A tryptophan lies among the helices and loops of this binding site, in company with other hydrophobic side chains and several arginines. The target was a CBS domain-containing protein from Myxococcota, and the starting design was a helical minibinder of 69 residues. All structures and effects on binding described here were computed, not measured.

Target: MRRLEKTIREIGWTHAVPRLEVGDRVAEAFDAMSREVHDCVLVMRGAELAGIFTSRDFLNRVAALRADPAVVVLGDVMTPAPRTLRPRDPVAFAINWMAIEGFRNVPIVDDDGAVLGVLTVWDVMRHVEDIFDEIDATPRPTPPGGDTSSIISMVDLGGGS

Starting binder: SDRDRDRRLYRELLELVIELANTDDEERYSEIKKEMRRIAKRAENKELFEILIDDFEADAEERRRRRRR

Co-folded model of the target and the binder:
């Protein structure tokens, strides 16, 4: 069995990502991300996952525009309807999105669509030996655009999905 | 604790990112980048901070390049 067939359930994800409401202000997201060193917050509309807002979104959509985080509404600058994965999905799907689409944060939902947490690039990196052991026995091509850090650093959709 | 240290450092990092995005002075811009790397050296989770800093610097440099056009 190849290590790339591991599921998201098998490697785990970050459960305690902050959840805010679409009507909350960006300042609340900044505080939430800083309180626990999270790269993102999940943006909810009640029980529904409405979007994701990342530190890169904060930089590009708020700070760089000199907008006031105390008045900017989170729903206006979040990435809406983010792509999601489920615990039974192969981790390879998340890795592909992280490497090619540049996502650092993928929301994880159950079969009913309820949010369980976020699979982060950090969650994947902690298990890289286990994920890629069979691939490491084969000569690896150079990753597109340089090393993994460069590819991951190009994540700018804020949606992690 | 290490967790408390990284929380304080992350807040400091985001404040530097705000300044980086808004400074036009070349000397200050370069100094901010150095300060961000010093934060990463002090962090317990150094790899996370380095990844974040790489992203922030890449975005800021791209924004500056577009303005110079």
């Amino acid at each position: 069995m190849r290590r790339l067939e591991k599921t998201i359930r098998e490697i785990g994800w970050t459960h305690a990502v902050p959840r805010l409401e679409v009507g909350d202000r960006v300042a609340e997201a900044f505080d939430a991300m800083s309180r626990e060193v999270h790269d993102c917050v999940l943006v909810m509309r009640g029980a529904e996952l409405a979007g994701i807002f990342t530190s890169r979104d904060f930089l590009n959509r708020v700070a760089a525009l000199r907008a006031d985080p105390a008045v900017v509404v989170l729903g206006d600058v979040m990435t809406p309807a983010p792509r999601t994965l489920r615990p039974r999905d192969p981790v390879a799907f998340a890795i592909n999105w992280m490497a090619i689409e540049g996502f650092r944060n993928v929301p994880i939902v159950d079969d009913d669509g309820a949010v369980l947490g976020v699979l982060t690039v950090w969650d994947v990196m902690r298990h890289v030996e286990d994920i890629f052991d069979e691939i490491d026995a084969t000569p690896r091509p150079t990753p597109p655009g340089g090393d993994t850090s460069s590819i991951i650093s190009m994540v700018d959709l804020g949606g992690g999905s | 604790s290490d967790r408390d240290r990284d929380r304080r450092l992350y807040r400091e990092l985001l404040e530097l990112v705000i300044e980086l995005a808004n400074t036009d002075d070349e000397e200050r811009y370069s100094e901010i980048k150095k300060e961000m790397r010093r934060i990463a050296k002090r962090a317990e989770n150094k790899e996370l901070f380095e990844i974040l800093i790489d992203d922030f610097e890449a975005d800021a440099e791209e924004r500056r390049r577009r303005r110079r056009r």

The binder's first helix ran past target residues F30 to H38 and reached F58 and L59. Its third helix faced the target's tryptophan, W122, along with R104 and R56. Each mutant was built on, and compared with, the best design so far.

## Mutant 1: R11Y+L48E

Binder R11 rested against target S34, and binder L48 against target W122. Editing both was predicted to be damaging. The model could not place the mutant reliably. Putting a charge beside the tryptophan may have been costly, but either edit could have been responsible.

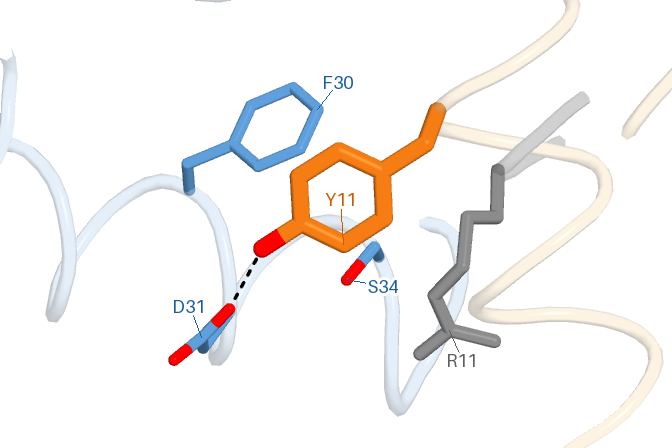
R11Y near target F30, D31 and S34, with the old side chain gray, the new one orange and target residues blue. Only one of the repeated predictions is pictured each time, with dashes for its possible hydrogen bonds; the discussion ignores those that don't recur across predictions.

## Mutant 2: R7Q+L48Y

Binder R7 formed a salt bridge with target E36 and a hydrogen bond to the R35 backbone, while binder L48 touched target W122. This mutant was more likely to bind, by the model, and became the best design so far. Q7 gave up the salt bridge but kept the hydrogen bond, and Y48 spanned target V37 and W122. The larger ring plausibly covered more hydrophobic surface, though neither edit was tried alone.

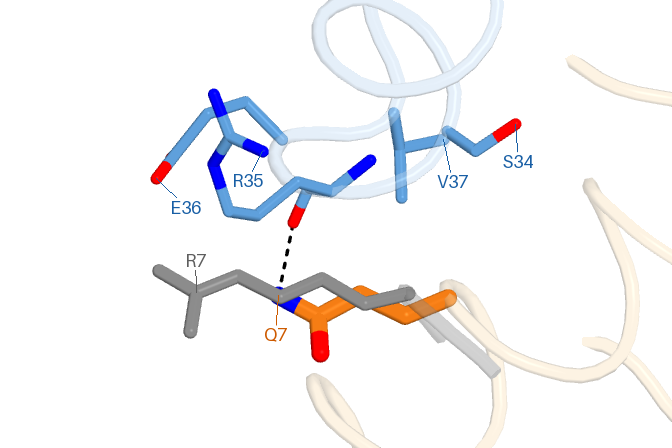
R7Q beside target R35, E36 and V37.

## Mutant 3: E47F

Binder E47 lay against target M125. Phenylalanine here was predicted to be harmful, and no dependable binding arrangement emerged. An aromatic ring often suits methionine, so the old contact does not explain the result.

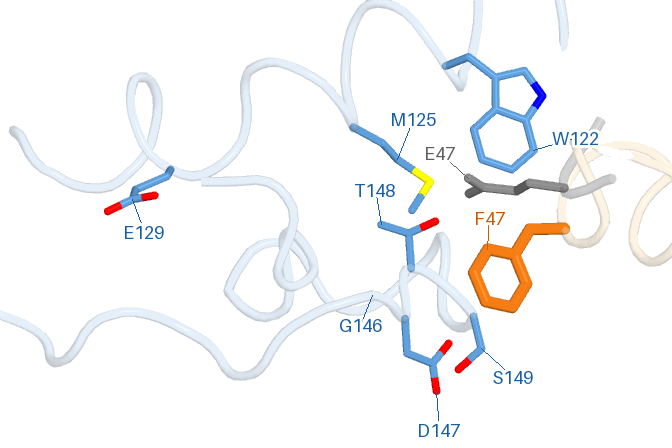
E47F near target W122, M125 and E129.

## Mutant 4: D55S

Binder D55 made salt bridges to target R56 and R104. The serine mutant was less likely to bind, by the model. S55 still touched R104 but formed neither bridge, suggesting that the two arginines favored a negative partner.

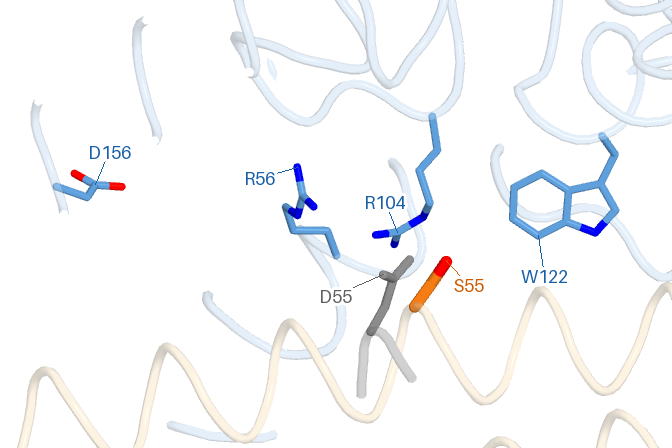
D55S with target R56 and R104.

## Mutant 5: D6F+Y10L

Binder D6 only grazed target V37, whereas binder Y10 nestled against target M33, S34 and V37 and hydrogen-bonded to the H38 backbone. The pair was predicted to be very damaging, leaving the binder's position uncertain. Leucine lacks tyrosine's ring and hydroxyl, a plausible cause, although D6F may have contributed.

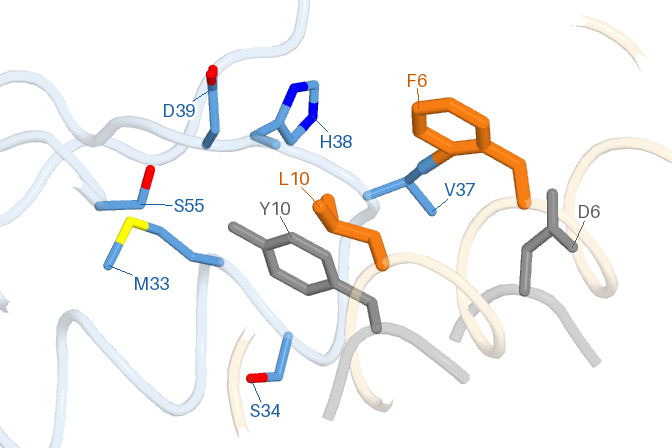
Y10L+D6F near target M33, S34, V37 and H38.

## Mutant 6: R3E

Binder R3 was paired with target E36 in a salt bridge. Reversing its charge was predicted to be severely harmful. No convincing complex formed in the model, perhaps because the two glutamates repelled each other.

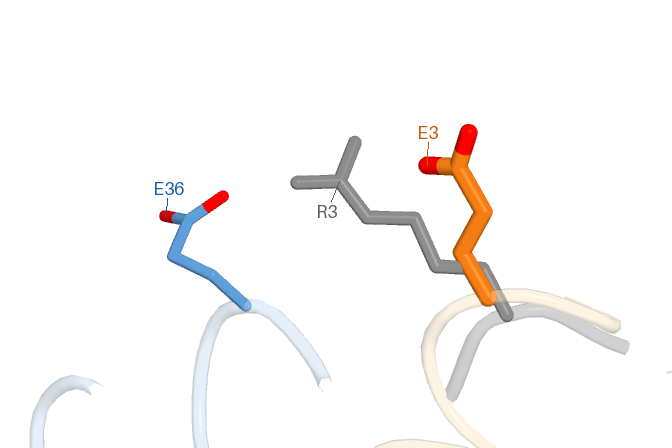
R3E opposite target E36.

## Mutant 7: D59N

Binder D59 formed a salt bridge with target R56 and a hydrogen bond with target N60. Its neutral counterpart was predicted to be damaging. N59 preserved the hydrogen bond but lost the bridge. Since the two side chains have nearly the same shape, charge was probably what mattered.

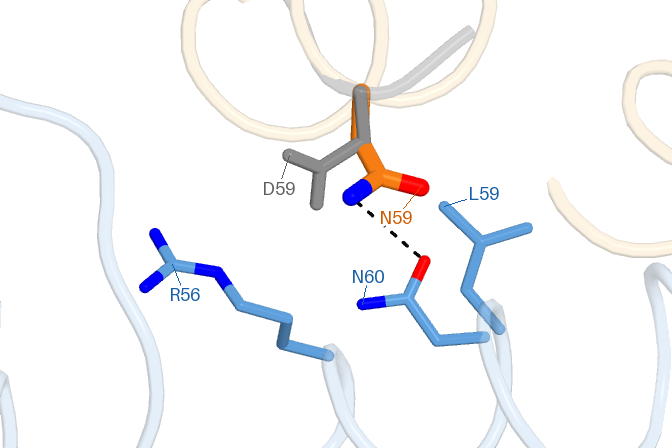
D59N beside target R56, L59 and N60.

## Mutant 8: R63I

Binder R63 hydrogen-bonded to target N60 and leaned on A64. Isoleucine was predicted to be highly advantageous, and the edit was carried forward. I63 settled against target L59 and A64, and binder R67 gained a hydrogen bond to the target's A64 backbone. A compact hydrophobic group probably suited this patch better than a positive charge on a face already bearing arginines.

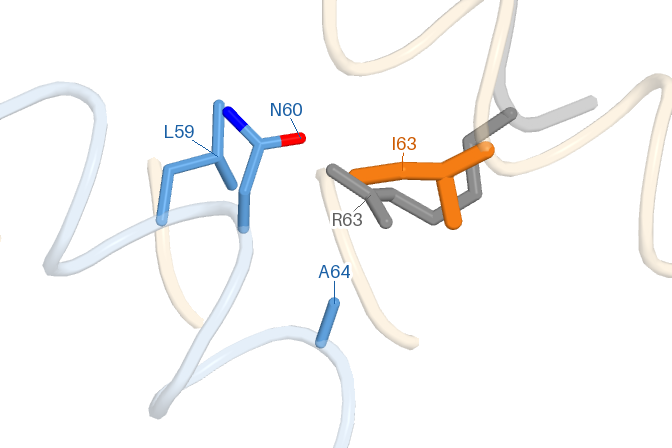
R63I with target L59, N60 and A64.

## Mutant 9: E47Q+R67V

Binder E47 touched target M125, and binder R67 bonded to the backbone of target A64, close to the like charge of R66. Together the edits were predicted to be harmful. Q47 reached both W122 and M125 on the target, but V67 made no lasting contact. Losing the backbone bond may have outweighed any gain, though the effects could not be separated.

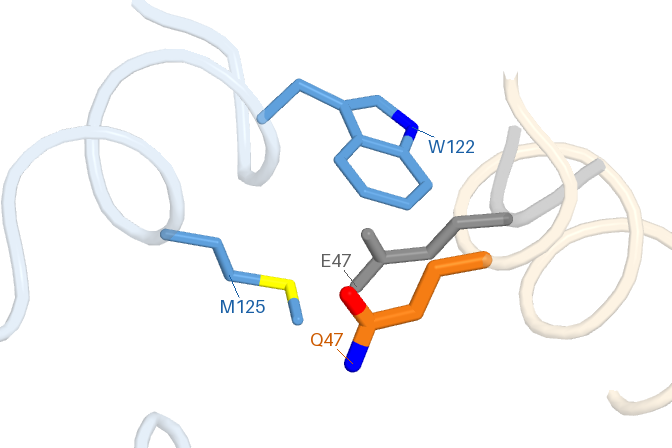
E47Q near target W122 and M125.

## Mutant 10: R11S

By now, binder R11 lay across target F30 and S34 and formed a salt bridge with D31. With serine, the design was much less likely to bind, by the model. S11 merely brushed S34. Arginine had apparently supplied both length for packing and a charge to match the aspartate.

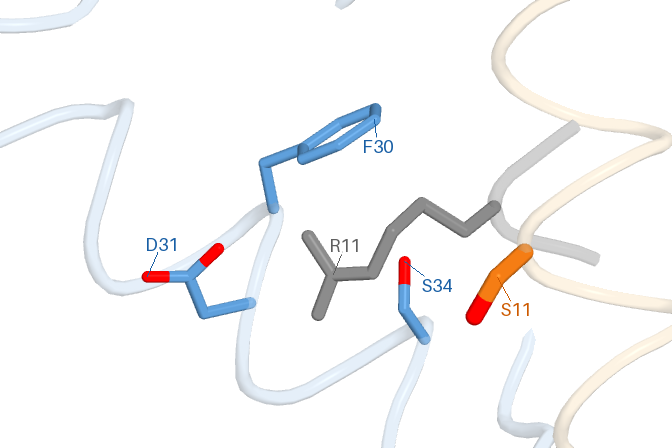
R11S facing target F30, D31 and S34.

## Mutant 11: F56L

Binder F56 sat against target S55 and L59. Leucine was predicted to be tolerated, with no clear gain, so F56 stayed. L56 kept both contacts and also touched target R56, suggesting that hydrophobic bulk sufficed without an aromatic ring.

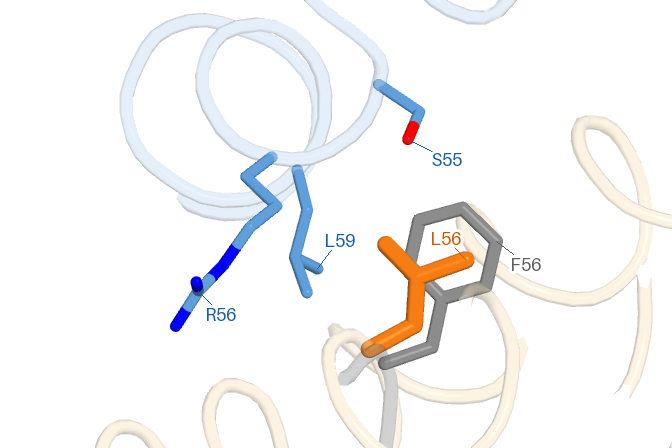
F56L beside target S55, R56 and L59.

## Mutant 12: I51S+R67K

Binder I51 covered target W122 and M125, while binder R67 hydrogen-bonded to the target's A64 backbone. The model rated this mutant less likely to bind. S51 gained hydrogen bonds to target R104 but lost M125, and K67 scarcely reached A64. Reduced hydrophobic packing, the missing backbone bond, or both may have been responsible.

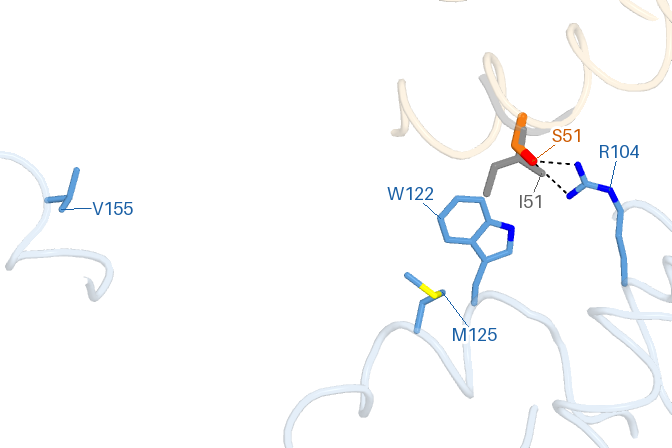
I51S near target R104, W122 and M125.

## Mutant 13: I18V+N22F

Binder I18 touched target F58, and N22, in the binder's loop, hydrogen-bonded to target A63 and R66. The combination was predicted to be damaging. V18 met target L59 and A63 instead of F58, while F22 lay on A63 and A64 without hydrogen bonds. This end of the helix may have been less well seated, as binder A21 also lost target A64.

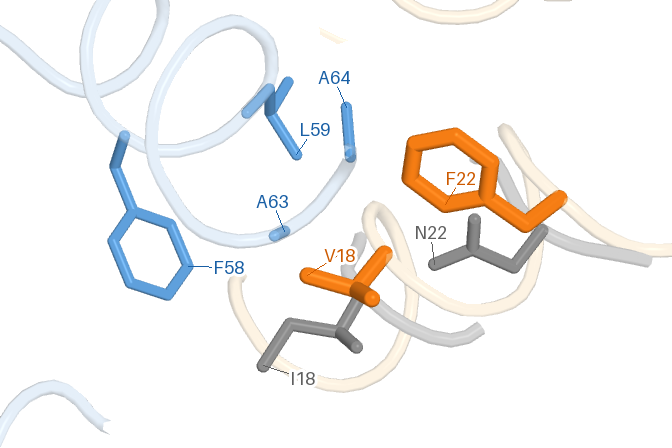
N22F+I18V near target F58, L59, A63 and A64, with the old binder overlaid on the new pose.

## Mutant 14: R67F

Binder R67 donated a hydrogen bond to the backbone of target A64. Phenylalanine was predicted to be very harmful. F67 only skimmed target L65, and distant contacts between binder Y48 and target V37 disappeared. As with valine and lysine, the backbone bond was absent, so it may have helped position this version of the binder.

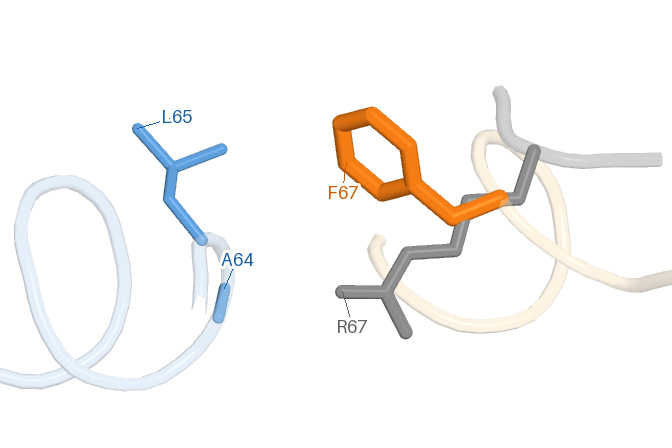
R67F near target A64 and L65.

## Mutant 15: Y10E+N22Q

Binder Y10 contacted target M33, S34, V37 and H38, and binder N22 bonded to target A63 and R66. This mutant was far less likely to bind, by the model, which found no trustworthy placement for it. Both mutants lacking Y10 fared badly, hinting that the tyrosine mattered, but each carried a second edit.

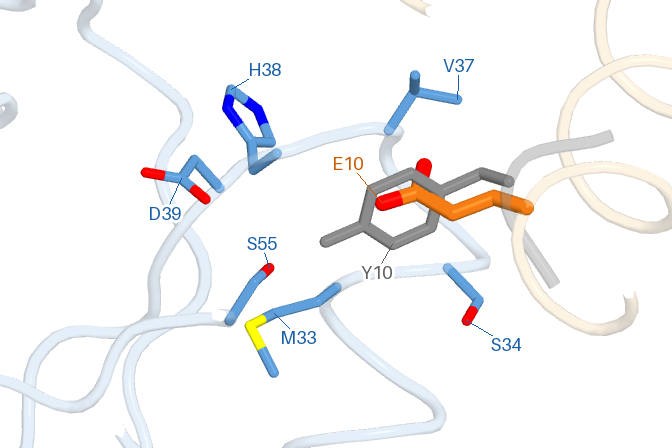
Y10E near target M33, S34, V37 and H38.

## Mutant 16: Y48V+L52K

Binder Y48 touched target V37 and W122 and hydrogen-bonded to the V37 and D39 backbones. Binder L52 lay against target D39 and W122. Replacing both was predicted to be strongly damaging. V48 retained only W122, while K52 left the tryptophan and paired with D39. The new salt bridge apparently could not repay the lost packing and hydrogen bonds.

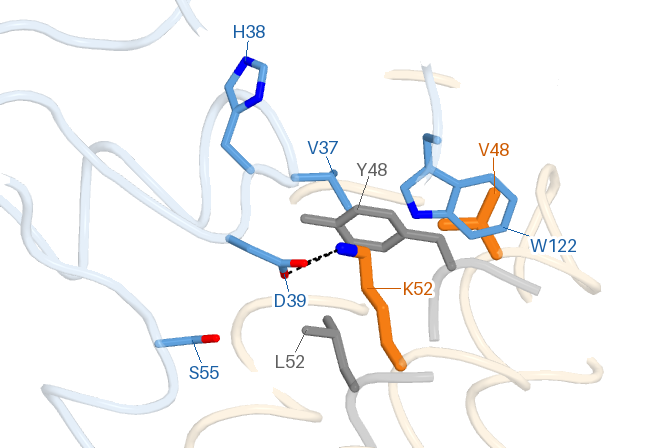
Y48V+L52K beside target V37, D39 and W122.

## Mutant 17: A21E+F56L

Binder A21 fitted against target A63 and A64, and binder F56 against target S55 and L59. The prediction was that these edits were very harmful, and the complex could not be modelled with confidence. Because F56L alone had appeared harmless, A21E was the likely cause: a long, charged side chain would fit poorly against two alanines.

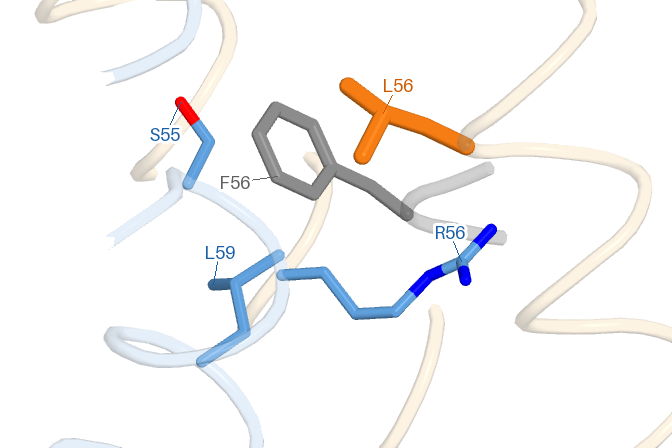
F56L near target S55, R56 and L59.

## Mutant 18: I18Y+N22P

Binder I18 rested on target F58, and binder N22 hydrogen-bonded to target A63 and R66. The pair was predicted to be helpful and was kept. Y18 spread across target F58, A63 and P69 and bonded to the A67 backbone. P22 touched target A63 and R66, retaining the backbone bond to R66. Wider packing and a stiffer loop may both have helped, even though binder R67 lost its bond to target A64.

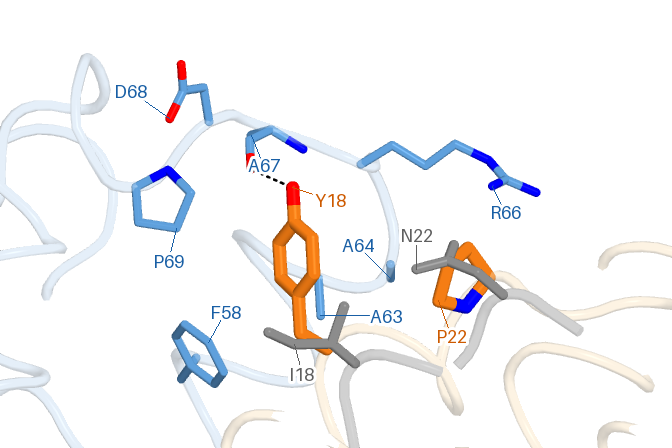
I18Y+N22P with target F58, A63, R66, A67 and P69.

## What the target wants

The best design overall carried R7Q+I18Y+N22P+L48Y+R63I. Its modelled interface was confident, and it was predicted to be far more likely to bind than the start.

Final binder: SDRDRDQRLYRELLELVYELAPTDDEERYSEIKKEMRRIAKRAENKEYFEILIDDFEADAEEIRRRRRR

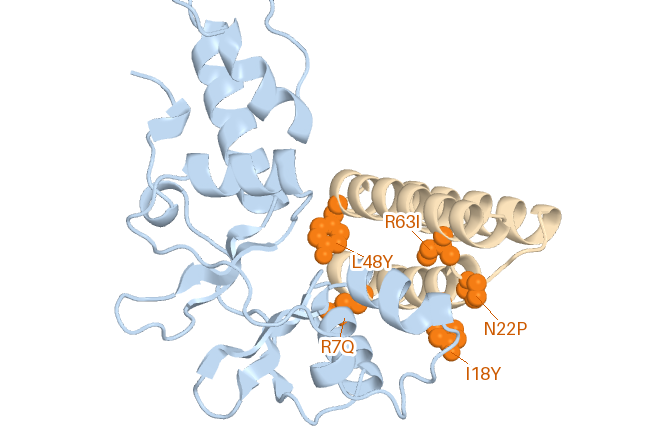
The final complex, with the target pale blue, the binder pale orange and the edited side chains as orange spheres.

The predictions favored hydrophobic cover for two target patches. Around W122 and M125, the binder used Y48, I51 and L52. Around F58, L59 and A64, it used Y18, a small A21 and phenylalanine or leucine at 56, with P22 in the adjoining loop. Isoleucine at binder position 63 gave the clearest single gain, although its contact with target L59 did not persist. Binder tyrosines 10, 18 and 48 each combined packing with hydrogen bonding to the target's backbone, though none was edited alone.

The predictions also favored matched charges: binder R3 and R11 for target E36 and D31, and binder D55 and D59 for the target arginines R56 and R104. They argued against reversing or removing these charges, placing phenylalanine at binder position 47 or 67, and, less directly, pushing charged side chains into the hydrophobic contacts at binder positions 21, 48 and 52.